# Substitutions in an antibody Fv against the sFRP1 NTR domain

The starting design was an antibody Fv modelled against the NTR domain of mouse secreted frizzled-related protein 1 (sFRP1), which it met mainly through CDR-H2, CDR-H3 and CDR-L1. Every structure and outcome here was computed, not measured.

Target sequence: CPPCDNELKSEAIIEHLCASEFALRMKIKEVKKENGDKKIVPKKKKPLKLGPIKKKELKRLVLFLKNGADCPCHQLDNLSHNFLIMGRKVKSQYLLTAIHKWDKKNKEFKNFMKRMKNHEC

Starting design: VH: QVQLVQSGAEVKKPGSSVKVSCKASGGTFSKYVYSWVRQAPGQGLEYLGWINPKSDDTKYNEKFKGRVTITADKSTSTAYMELSSLRSEDTAVYYCARMGIEYAFSGGIDYWGQGTMVTVSS VL: DVVMTQSPLSLPVTLGQPASISCRSSQSVDDDDFGSFLYWFQQRPGQSPRRLIYKASNRASGVPDRFSGSGSGTDFTLKISRVEAEDVGVYYCMQSLRSPPTFGQGTKLEIK

Backbone model:
């Protein structure tokens, strides 16, 4: 399965952020199966970096976990909190490369936020 | 080391156009947003617009509506700003500037070019 | 556009004395998750601007600790605890929360 249950470790978050083309803070409206993929429909999006995403496209953005329809993504069992979601554009699709819980009380997440103030990749 | 090296000074007549280049080195060009800011002699700083080279998305200051065009060439790591229908009040130093990782964690403009003097006179 | 108003516009200071520059915005430049999108730049005579402070209070790399920034919402301050000769120049605040980014008028710091 593609990585969708990422631990909240500041080093891992930074590594994923630097390797990914885009990153967004978001809530998730729904998660669906679609043609063998897991489709993530976001709401209340705030970009950390847009990368290949045009501002116009942000309104209708959907993300895919490729071949992930049957992957157990335990973080997505509870959609009540915010997520840090990262990915890349492949052809016409936005593919998910990392999911982290947006947990401002977590020490590792706080450390990530502090370290990325100066955009070090 | 990050460097933004701009093209040389230009003297232009009213009504003409100028295109200023900004070559970036010391980082991955398409990871950053490139902005243009100008400074008339003895005056403050004025923002013109920006480009995201990864998406080619742009945003312009409405004050310059239709006169400014910002482009980027990923193969040469170079951003460009073209200002058309030049007027004497466009006489200024034009700076390119790199913005860090977009939005939330951006340190704002983190590096500035050396500036390009554009003089508009008849 | 968000109007950024600096005071004073001219600031003569005796060497070794503190200096304080105010920047006020016409609208809040705060984000509830990401802090204040308020920046300070220094432009020494004949040079390009350089970043001093980002996100209202964070000193950029290589900036002496005599420089500090504070404030939130619409009211921000840059302080220099002990002015040195190399601090001569023009200081600008900038907001980038709302498009377009806008600058204050500048504050010219001089040694008297």
């Amino acid at each position: 399965c593609p990585p969708c249950d990422n631990e909240l470790k500041s080093e891992a978050i930074i590594e994923h952020l630097c390797a990914s083309e885009f990153a967004l803070r978001m809530k998730i409206k729904e998660v669906k199966k679609e043609n063998g993929d897991k489709k993530i429909v976001p709401k209340k999006k705030k970009p950390l970096k847009l990368g290949p995403i045009k501002k116009k496209e942000l309104k209708r953005l959907v993300l895919f976990l490729k071949n992930g329809a049957d992957c157990p993504c335990h973080q997505l069992d509870n959609l009540s909190h915010n997520f840090l979601i990262m990915g890349r554009k492949v052809k016409s699709q936005y593919l998910l490369t990392a999911i982290h819980k947006w947990d401002k009380k977590n020490k590792e997440f706080k450390n990530f936020m502090k370290r990325m103030k100066n955009h070090e990749c | 080391q990050v460097q933004l090296v701009q093209s040389g000074a230009e003297v232009k007549k009213p009504g003409s156009s100028v295109k200023v280049s900004c070559k970036a080195s010391g980082g991955t060009f398409s990871k950053y947003v490139y902005s243009w800011v100008r400074q008339a002699p003895g005056q403050g700083l004025e923002y013109l617009g920006w480009i995201n080279p990864k998406s080619d998305d742009t945003k312009y200051n409405e004050k310059f509506k239709g006169r400014v065009t910002i482009t980027a060439d990923k193969s040469t790591s170079t951003a460009y700003m073209e200002l058309s229908s030049l007027r004497s009040e466009d006489t200024a130093v034009y700076y390119c500037a790199r913005m860090g990782i977009e939005y939330a964690f951006s340190g704002g403009i983190d590096y500035w070019g050396q500036g390009t003097m554009v003089t508009v006179s008849s | 556009d968000v109007v950024m108003t600096q005071s004073p516009l001219s600031l003569p200071v005796t060497l070794g004395q503190p200096a304080s520059i105010s920047c006020r915005s016409s609208q809040s430049v705060d984000d509830d998750d990401f802090g204040s999108f308020l920046y300070w730049f220094q432009q020494r005579p004949g040079q390009s601007p350089r970043r001093l402070i980002y996100k209202a209070s964070n000193r950029a790399s290589g900036v002496p600790d005599r420089f500090s920034g504070s404030g939130s919402g619409t009211d921000f301050t840059l302080k220099i605890s002990r002015v040195e000769a190399e601090d001569v120049g023009v200081y600008y605040c900038m907001q980038s929360l709302r498009s377009p980014p806008t600058f204050g008028q500048g504050t010219k710091l001089e040694i008297k």

Numbering runs sequentially along each chain. Heavy Asn52, Lys54, Ser55 and Asp57 lay along target Gly51 to Lys55, with heavy Lys54 also salt-bridged to target Glu21. Heavy Ile101, Ala104 and Phe105 covered target Leu48, Lys49 and Met116. Light Asp31 and Asp33 faced a basic patch of target Arg25, Lys46 and Lys104, while light Phe34 rested on target Lys46, Leu48 and Trp102. Light Tyr54 and heavy Asp110 reached the target's C-terminal loop.

## 1. Heavy p.Lys31Ser/p.Ser55Asn

Within the binder, heavy p.Lys31Ser/p.Ser55Asn decreased predicted affinity for the target. Heavy Lys31 had only grazed target Cys18, whereas heavy Ser55 had sat against target Pro52. The mutant could not be placed reliably, so neither substitution could be singled out.

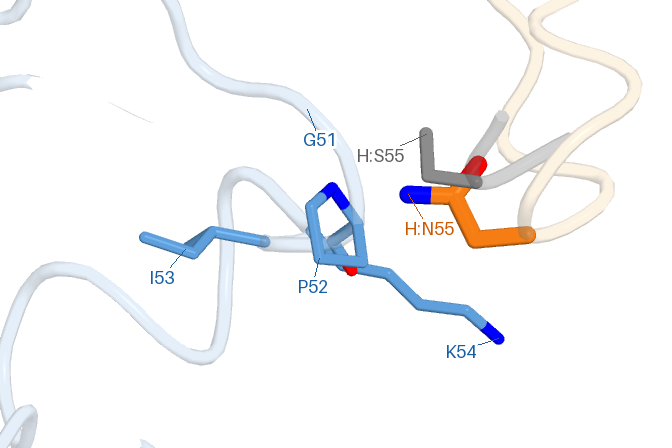
Heavy p.Ser55Asn, with the old side chain gray, the new one orange, and target Gly51, Pro52, Ile53 and Lys54 blue. These views use one predicted model apiece and draw its polar contacts as dashes; some don't hold up in repeat predictions, and the text doesn't count them.

## 2. Heavy p.Gly100Asn / light p.Asp32Val

With heavy p.Gly100Asn / light p.Asp32Val, the predicted result was essentially no change in binding. Heavy position 100 stayed at the fringe of target His119. Light Val32 gained a hydrogen bond to target Lys104, but through its backbone, which needs no particular side chain.

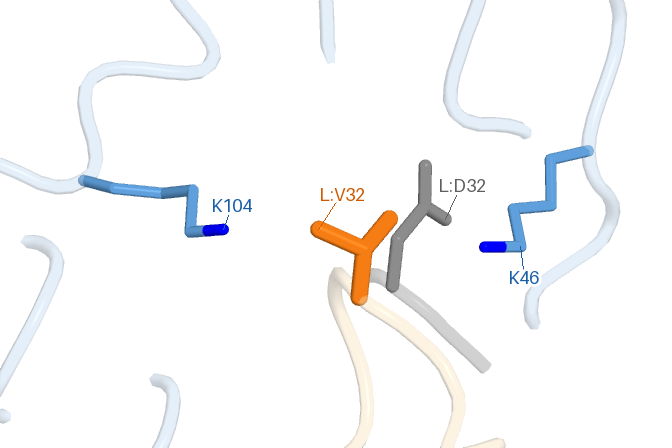
Light p.Asp32Val beside target Lys46 and Lys104.

## 3. Light p.Phe34Tyr/p.Asn58Glu

The bottom line on light p.Phe34Tyr/p.Asn58Glu was far poorer predicted binding. No dependable pose emerged. Light Asn58 had lacked a steady contact, so suspicion fell on light position 34, where an added hydroxyl may have been hard to bury against target Leu48 and Trp102.

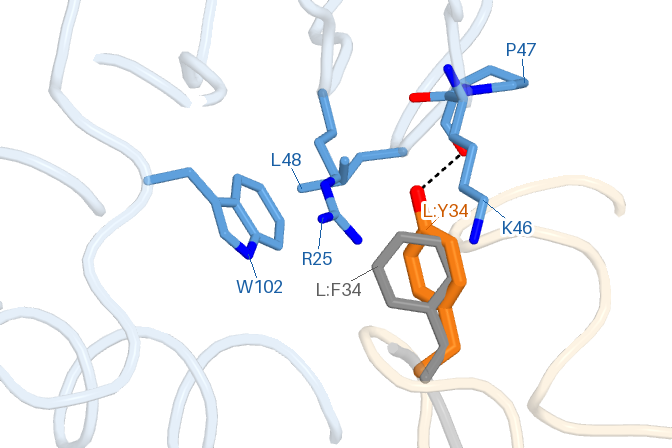
Light p.Phe34Tyr among target Arg25, Lys46, Leu48 and Trp102.

## 4. Heavy p.Lys54Arg/p.Phe105Leu

Heavy p.Lys54Arg/p.Phe105Leu versus the parent sequence gave the mutant the advantage in predicted binding. Heavy Arg54 kept the salt bridge to target Glu21 and the contacts with target Gly51 and Pro52. Heavy Leu105 settled against target Leu50 and Lys55, whereas phenylalanine had met target Leu48 and Met116. The smaller hydrophobe may have fitted more easily, though neither substitution was tested alone. Both were carried forward.

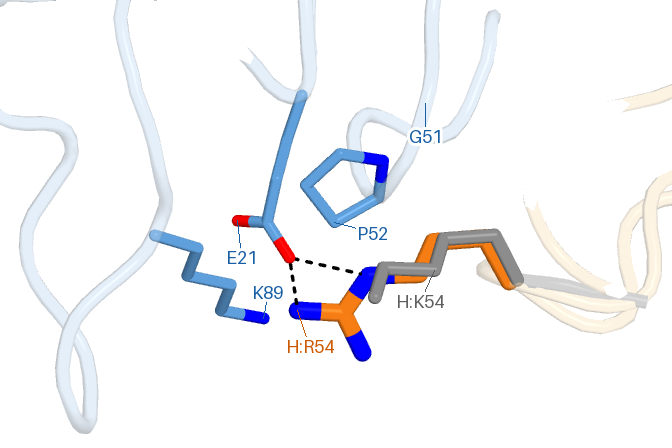
Heavy p.Lys54Arg with target Glu21, Gly51 and Pro52.

## 5. Heavy p.Ala104Lys/p.Gly108Lys

Heavy p.Ala104Lys/p.Gly108Lys was worth a look because it hardly moved predicted binding. Heavy Lys104 kept alanine's main-chain hydrogen bond with target Leu48 and reached target Leu50, but brought its charge near target Lys55, perhaps cancelling the gain. Heavy Lys108 merely brushed target Lys117.

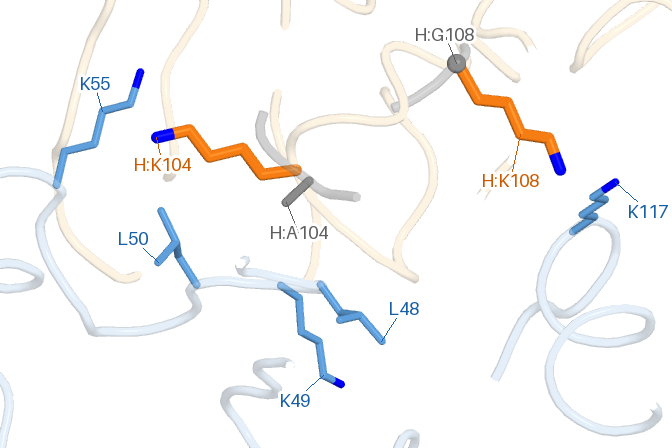
Heavy p.Ala104Lys/p.Gly108Lys with target Leu48, Leu50, Lys55 and Lys117.

## 6. Heavy p.Tyr103Ile/p.Ala104Tyr

The heavy p.Tyr103Ile/p.Ala104Tyr change did not appreciably alter predicted affinity. Heavy Ile103 gave up tyrosine's contacts with target Pro47 and Leu48, while heavy Tyr104 picked up that proline but lost the backbone bond to target Leu48. One ring seemed to stand in for the other.

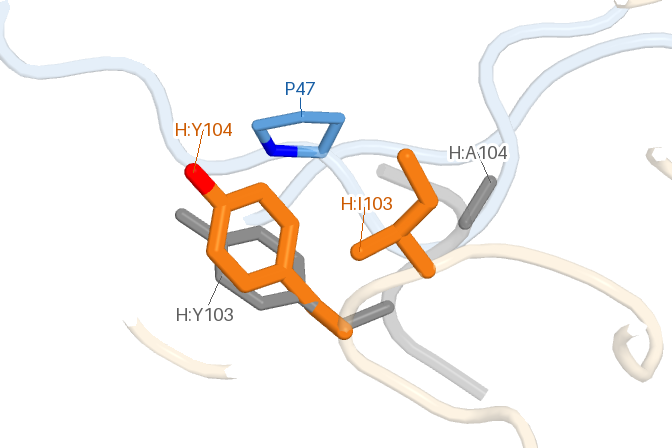
Heavy p.Tyr103Ile/p.Ala104Tyr near target Pro47, with the old binder overlaid on the new pose.

## 7. Heavy p.Asp57Arg / light p.Asp31Tyr

When the binder took on heavy p.Asp57Arg / light p.Asp31Tyr, the result was a large predicted loss of binding, with no trustworthy pose. Heavy Asp57 had lain against target Lys54 and bonded to the backbone of target Lys55; light Asp31 had paired with target Lys46. Removing both acids and adding arginine probably suited these basic surroundings poorly.

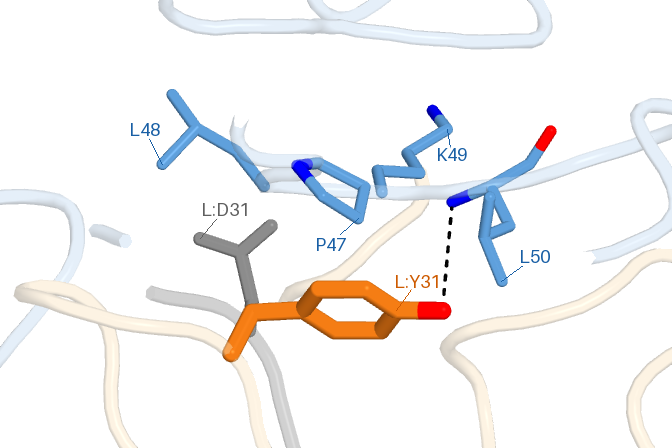
Light p.Asp31Tyr with target Pro47 to Leu50, the old binder overlaid on the new pose.

## 8. Light p.Asn58Trp

The verdict on light p.Asn58Trp was that predicted binding stayed about the same. The asparagine had skimmed target Lys117, and the tryptophan leaned on target Asn118. A large ring apparently gained little at this polar edge.

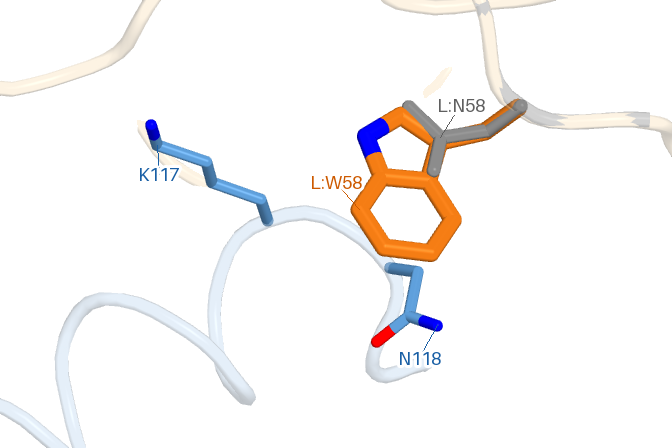
Light p.Asn58Trp by target Lys117 and Asn118, with the old binder overlaid on the new pose.

## 9. Heavy p.Ala104Val / light p.Tyr54Asp

Between heavy p.Ala104Val / light p.Tyr54Asp and the parent sequence, predicted binding favored the parent. Heavy Val104 lost the main-chain bond with target Leu48, light Asp54 lost tyrosine's contacts with target Lys117 and Asn118, and the pose shifted. Mutant 6 had tolerated losing that bond, so the missing tyrosine or valine's branching near the backbone may have mattered more.

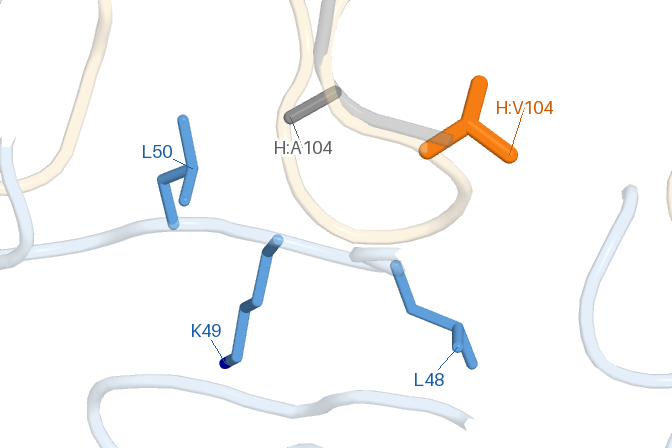
Heavy p.Ala104Val beside target Leu48, Lys49 and Leu50.

## 10. Heavy p.Asn52Asp/p.Ser55Asn

Heavy p.Asn52Asp/p.Ser55Asn was of interest because it impaired predicted binding. Heavy Asp52, whose carboxylate cannot donate a hydrogen bond, lost the link to the backbone of target Gly51. Heavy Asn55 traded target Pro52 for hydrogen bonds with target Ile53 and Lys54. The binder shifted and heavy Arg54 lost its bridge to target Glu21, so the new bonds apparently failed to compensate.

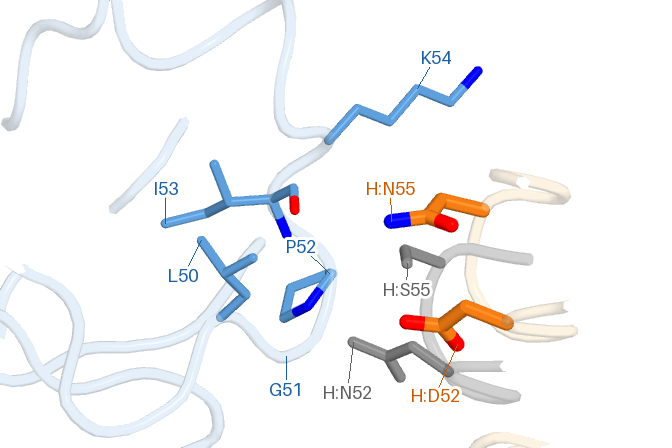
Heavy p.Asn52Asp/p.Ser55Asn along target Leu50 to Lys54.

## 11. Heavy p.Ser55Phe

Within the binder, heavy p.Ser55Phe sharply decreased predicted affinity and left no reliable pose. Serine had fitted against target Pro52, where a phenyl ring probably had no room. This lone substitution agreed with both setbacks involving heavy Asn55.

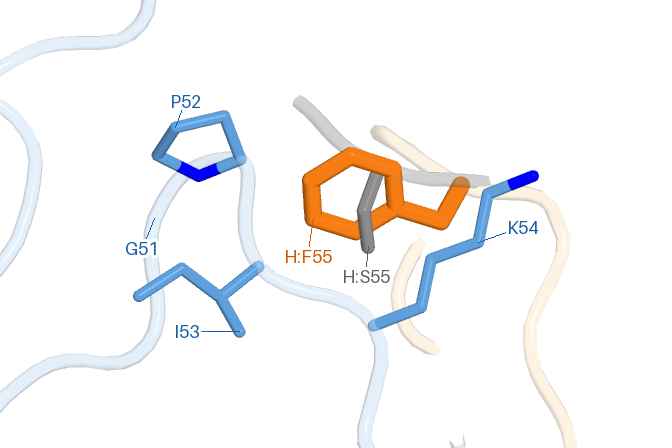
Heavy p.Ser55Phe with target Gly51 to Lys54.

## 12. Heavy p.Tyr103Gln

With heavy p.Tyr103Gln, the result was a predicted improvement in binding. Tyrosine had rested on target Pro47 and Leu48; glutamine instead bonded backbone to backbone with target Leu48, and heavy Leu105 reached target Met116. Shedding the ring may have let the loop settle along the target strand. This mutant became the parent sequence.

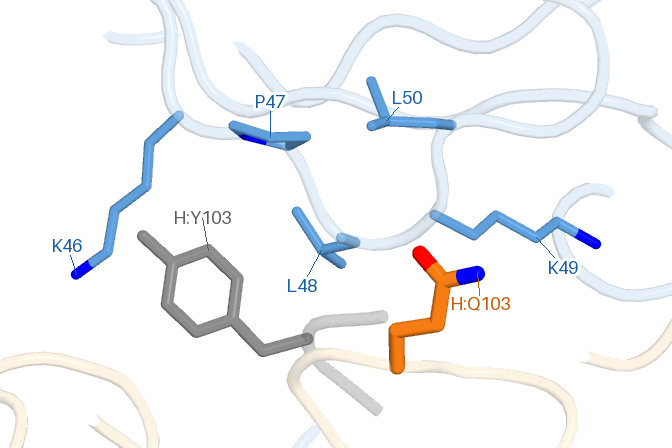
Heavy p.Tyr103Gln along target Lys46 to Leu50.

## 13. Heavy p.Ala104Lys/p.Gly108Lys

The bottom line on heavy p.Ala104Lys/p.Gly108Lys in this new background was slightly poorer predicted binding. Heavy Lys104 again kept the bond to target Leu48 and approached the like charge of target Lys55. Heavy Lys108 grazed target Lys117 and Asn118, and light Tyr54 lost its hold on the latter, possibly explaining the small cost.

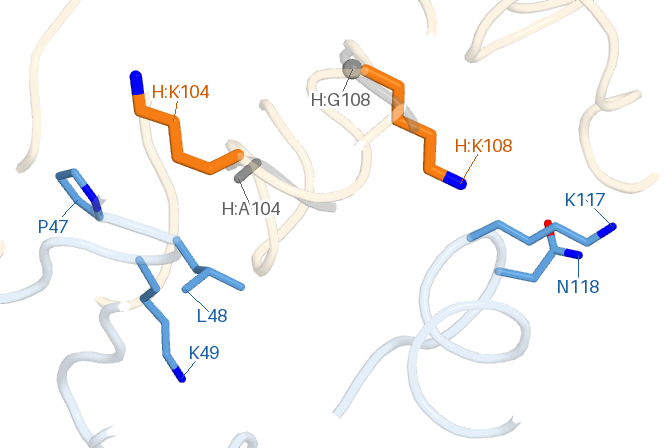
Heavy p.Ala104Lys/p.Gly108Lys with target Pro47, Leu48, Lys117 and Asn118.

## 14. Heavy p.Arg54Ala/p.Gln103Tyr

Heavy p.Arg54Ala/p.Gln103Tyr versus the parent sequence gave the mutant a slight edge in predicted binding. Heavy Ala54 kept contact with target Gly51 but surrendered target Pro52 and the Glu21 salt bridge, while heavy Ser55 gained packing against target Lys54. The restored heavy Tyr103 only skimmed target Leu48 and Met116. Both substitutions were kept. The result differed from mutant 4 solely at heavy position 54, which pointed to alanine as the benefit, perhaps by letting CDR-H2 sit closer.

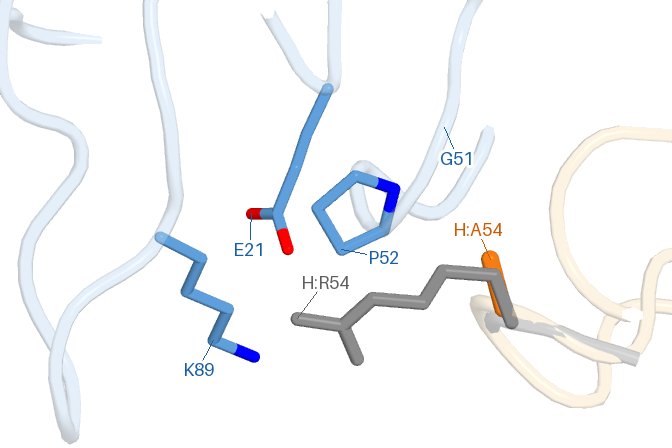
Heavy p.Arg54Ala with target Glu21, Gly51 and Pro52.

## 15. Heavy p.Ala104Leu

Heavy p.Ala104Leu merited a look because it left predicted binding about level. Leucine added contact with target Lys46 and preserved the main-chain bond with target Leu48. Extra bulk here again seemed to bring no benefit.

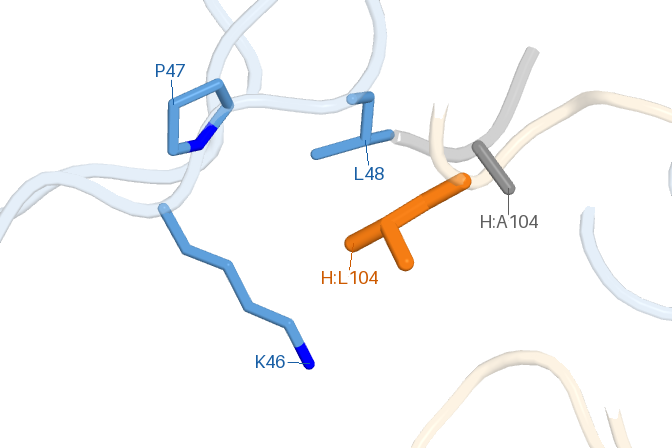
Heavy p.Ala104Leu beside target Lys46, Pro47 and Leu48.

## 16. Heavy p.Ala54Arg/p.Gly108Lys

The heavy p.Ala54Arg/p.Gly108Lys change lowered predicted affinity. Heavy Arg54 regained the bridge to target Glu21, and heavy Lys108 bonded to the backbone of target Lys117. However, heavy Ser55 lost its packing and backbone bond with target Lys54. That fitted the idea that loop seating outweighed the salt bridge, although the added lysine may have contributed.

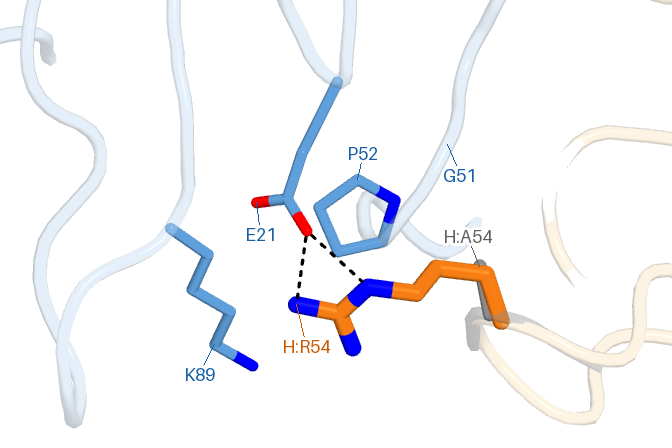
Heavy p.Ala54Arg with target Glu21, Gly51 and Pro52.

## 17. Heavy p.Glu102Tyr/p.Ala104Tyr

When the binder took on heavy p.Glu102Tyr/p.Ala104Tyr, no real change in binding was predicted. Heavy position 102, previously marginal, now lay against target Leu17, Lys49 and Cys121. Heavy Tyr104 covered target Lys46 and Pro47, and the backbone bond with target Leu48 passed to heavy Tyr103. The contacts did not explain why the added packing gained nothing.

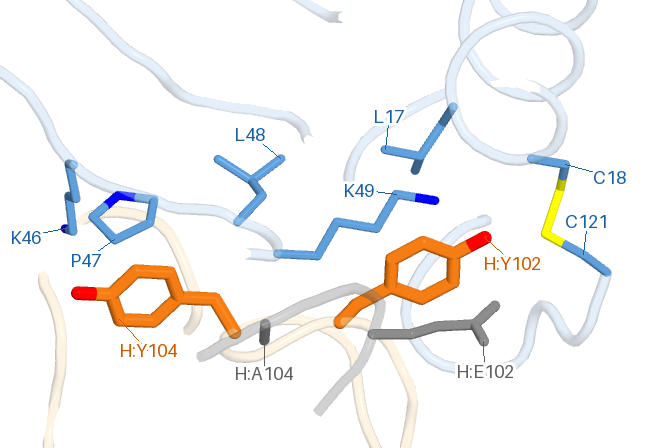
Heavy p.Glu102Tyr/p.Ala104Tyr with target Leu17, Lys46 to Lys49, and Cys121.

## 18. Heavy p.Tyr111His / light p.Asp33Tyr

The verdict on heavy p.Tyr111His / light p.Asp33Tyr was poorer predicted binding. Heavy position 111 had no lasting target contact either way. Light Asp33 had formed salt bridges with target Arg25, Lys46 and Lys104. In a shifted pose, tyrosine hydrogen-bonded to target Arg25 and lay against target Trp102, Lys104 and Met113, but a neutral ring probably could not replace the charge pairing.

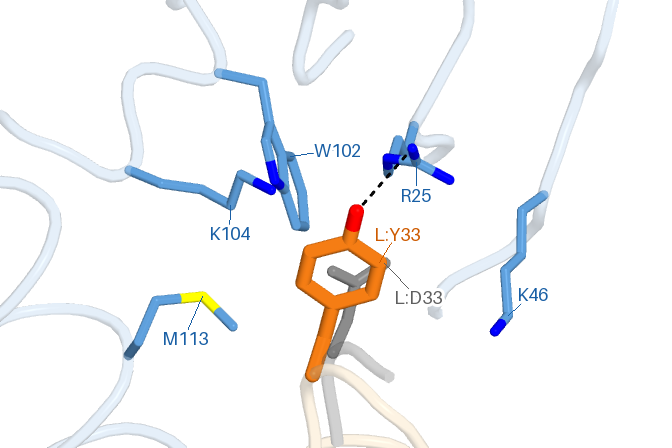
Light p.Asp33Tyr among target Arg25, Lys46, Trp102, Lys104 and Met113.

## 19. Heavy p.Lys31Leu / light p.Asp33Tyr

Between heavy p.Lys31Leu / light p.Asp33Tyr and the parent sequence, predicted binding favored the parent by far. The mutant, again lacking light Asp33, had no credible pose. Heavy Lys31 had only brushed target Cys18 and Cys121, so its contacts did not explain a steeper fall than in mutant 18.

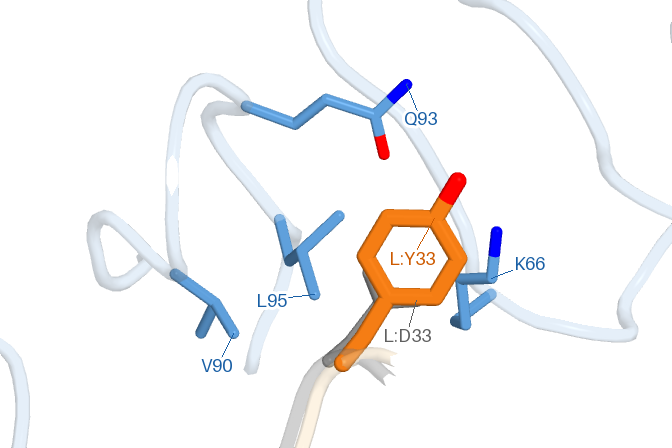
Light p.Asp33Tyr with target Lys66, Val90, Gln93 and Leu95, the old binder overlaid on the new pose.

## The resulting design and the target's preferences

Mutant 14 was the best overall: VH: QVQLVQSGAEVKKPGSSVKVSCKASGGTFSKYVYSWVRQAPGQGLEYLGWINPASDDTKYNEKFKGRVTITADKSTSTAYMELSSLRSEDTAVYYCARMGIEYALSGGIDYWGQGTMVTVSS VL: DVVMTQSPLSLPVTLGQPASISCRSSQSVDDDDFGSFLYWFQQRPGQSPRRLIYKASNRASGVPDRFSGSGSGTDFTLKISRVEAEDVGVYYCMQSLRSPPTFGQGTKLEIK

It differed from the start only by heavy p.Lys54Ala/p.Phe105Leu, yet was predicted to bind far better. Confidence in its modelled interface was moderate.

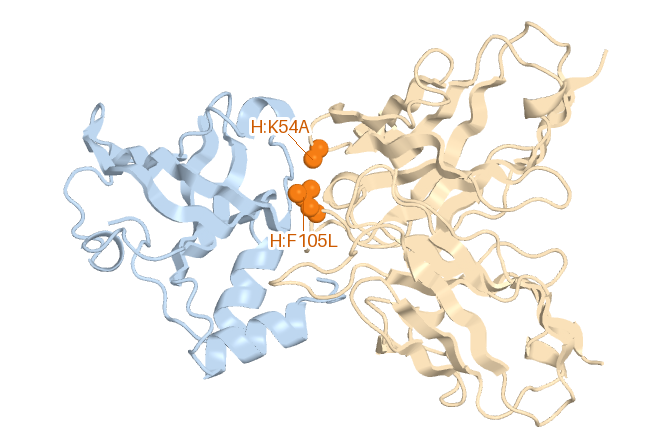
The whole final complex, with the target pale blue, the binder pale orange and the side chains of heavy p.Lys54Ala/p.Phe105Leu as orange spheres.

The predictions favored acids facing the target's basic surfaces: light Asp33 at target Arg25, Lys46 and Lys104, light Asp31 at target Lys46, and heavy Asp57 at target Lys54 and Lys55. They also favored keeping light Phe34 on the hydrophobic patch around target Leu48 and Trp102, and light Tyr54 against target Asn118, although all these positions were changed only in pairs.

Along target Gly51 to Lys54, the preference was for a hydrogen-bonding asparagine at heavy 52 and small side chains at heavy 54 and 55, even at the price of a salt bridge. The favored CDR-H3 paired its backbone with target Leu48 and set heavy Leu105 against target Leu50; extra bulk at heavy 102, heavy 104 or light 58 brought no gain. The predictions argued most directly against a large residue at heavy 55 and, less cleanly, against removing the interface acids, replacing heavy Lys31 or adding lysines to CDR-H3.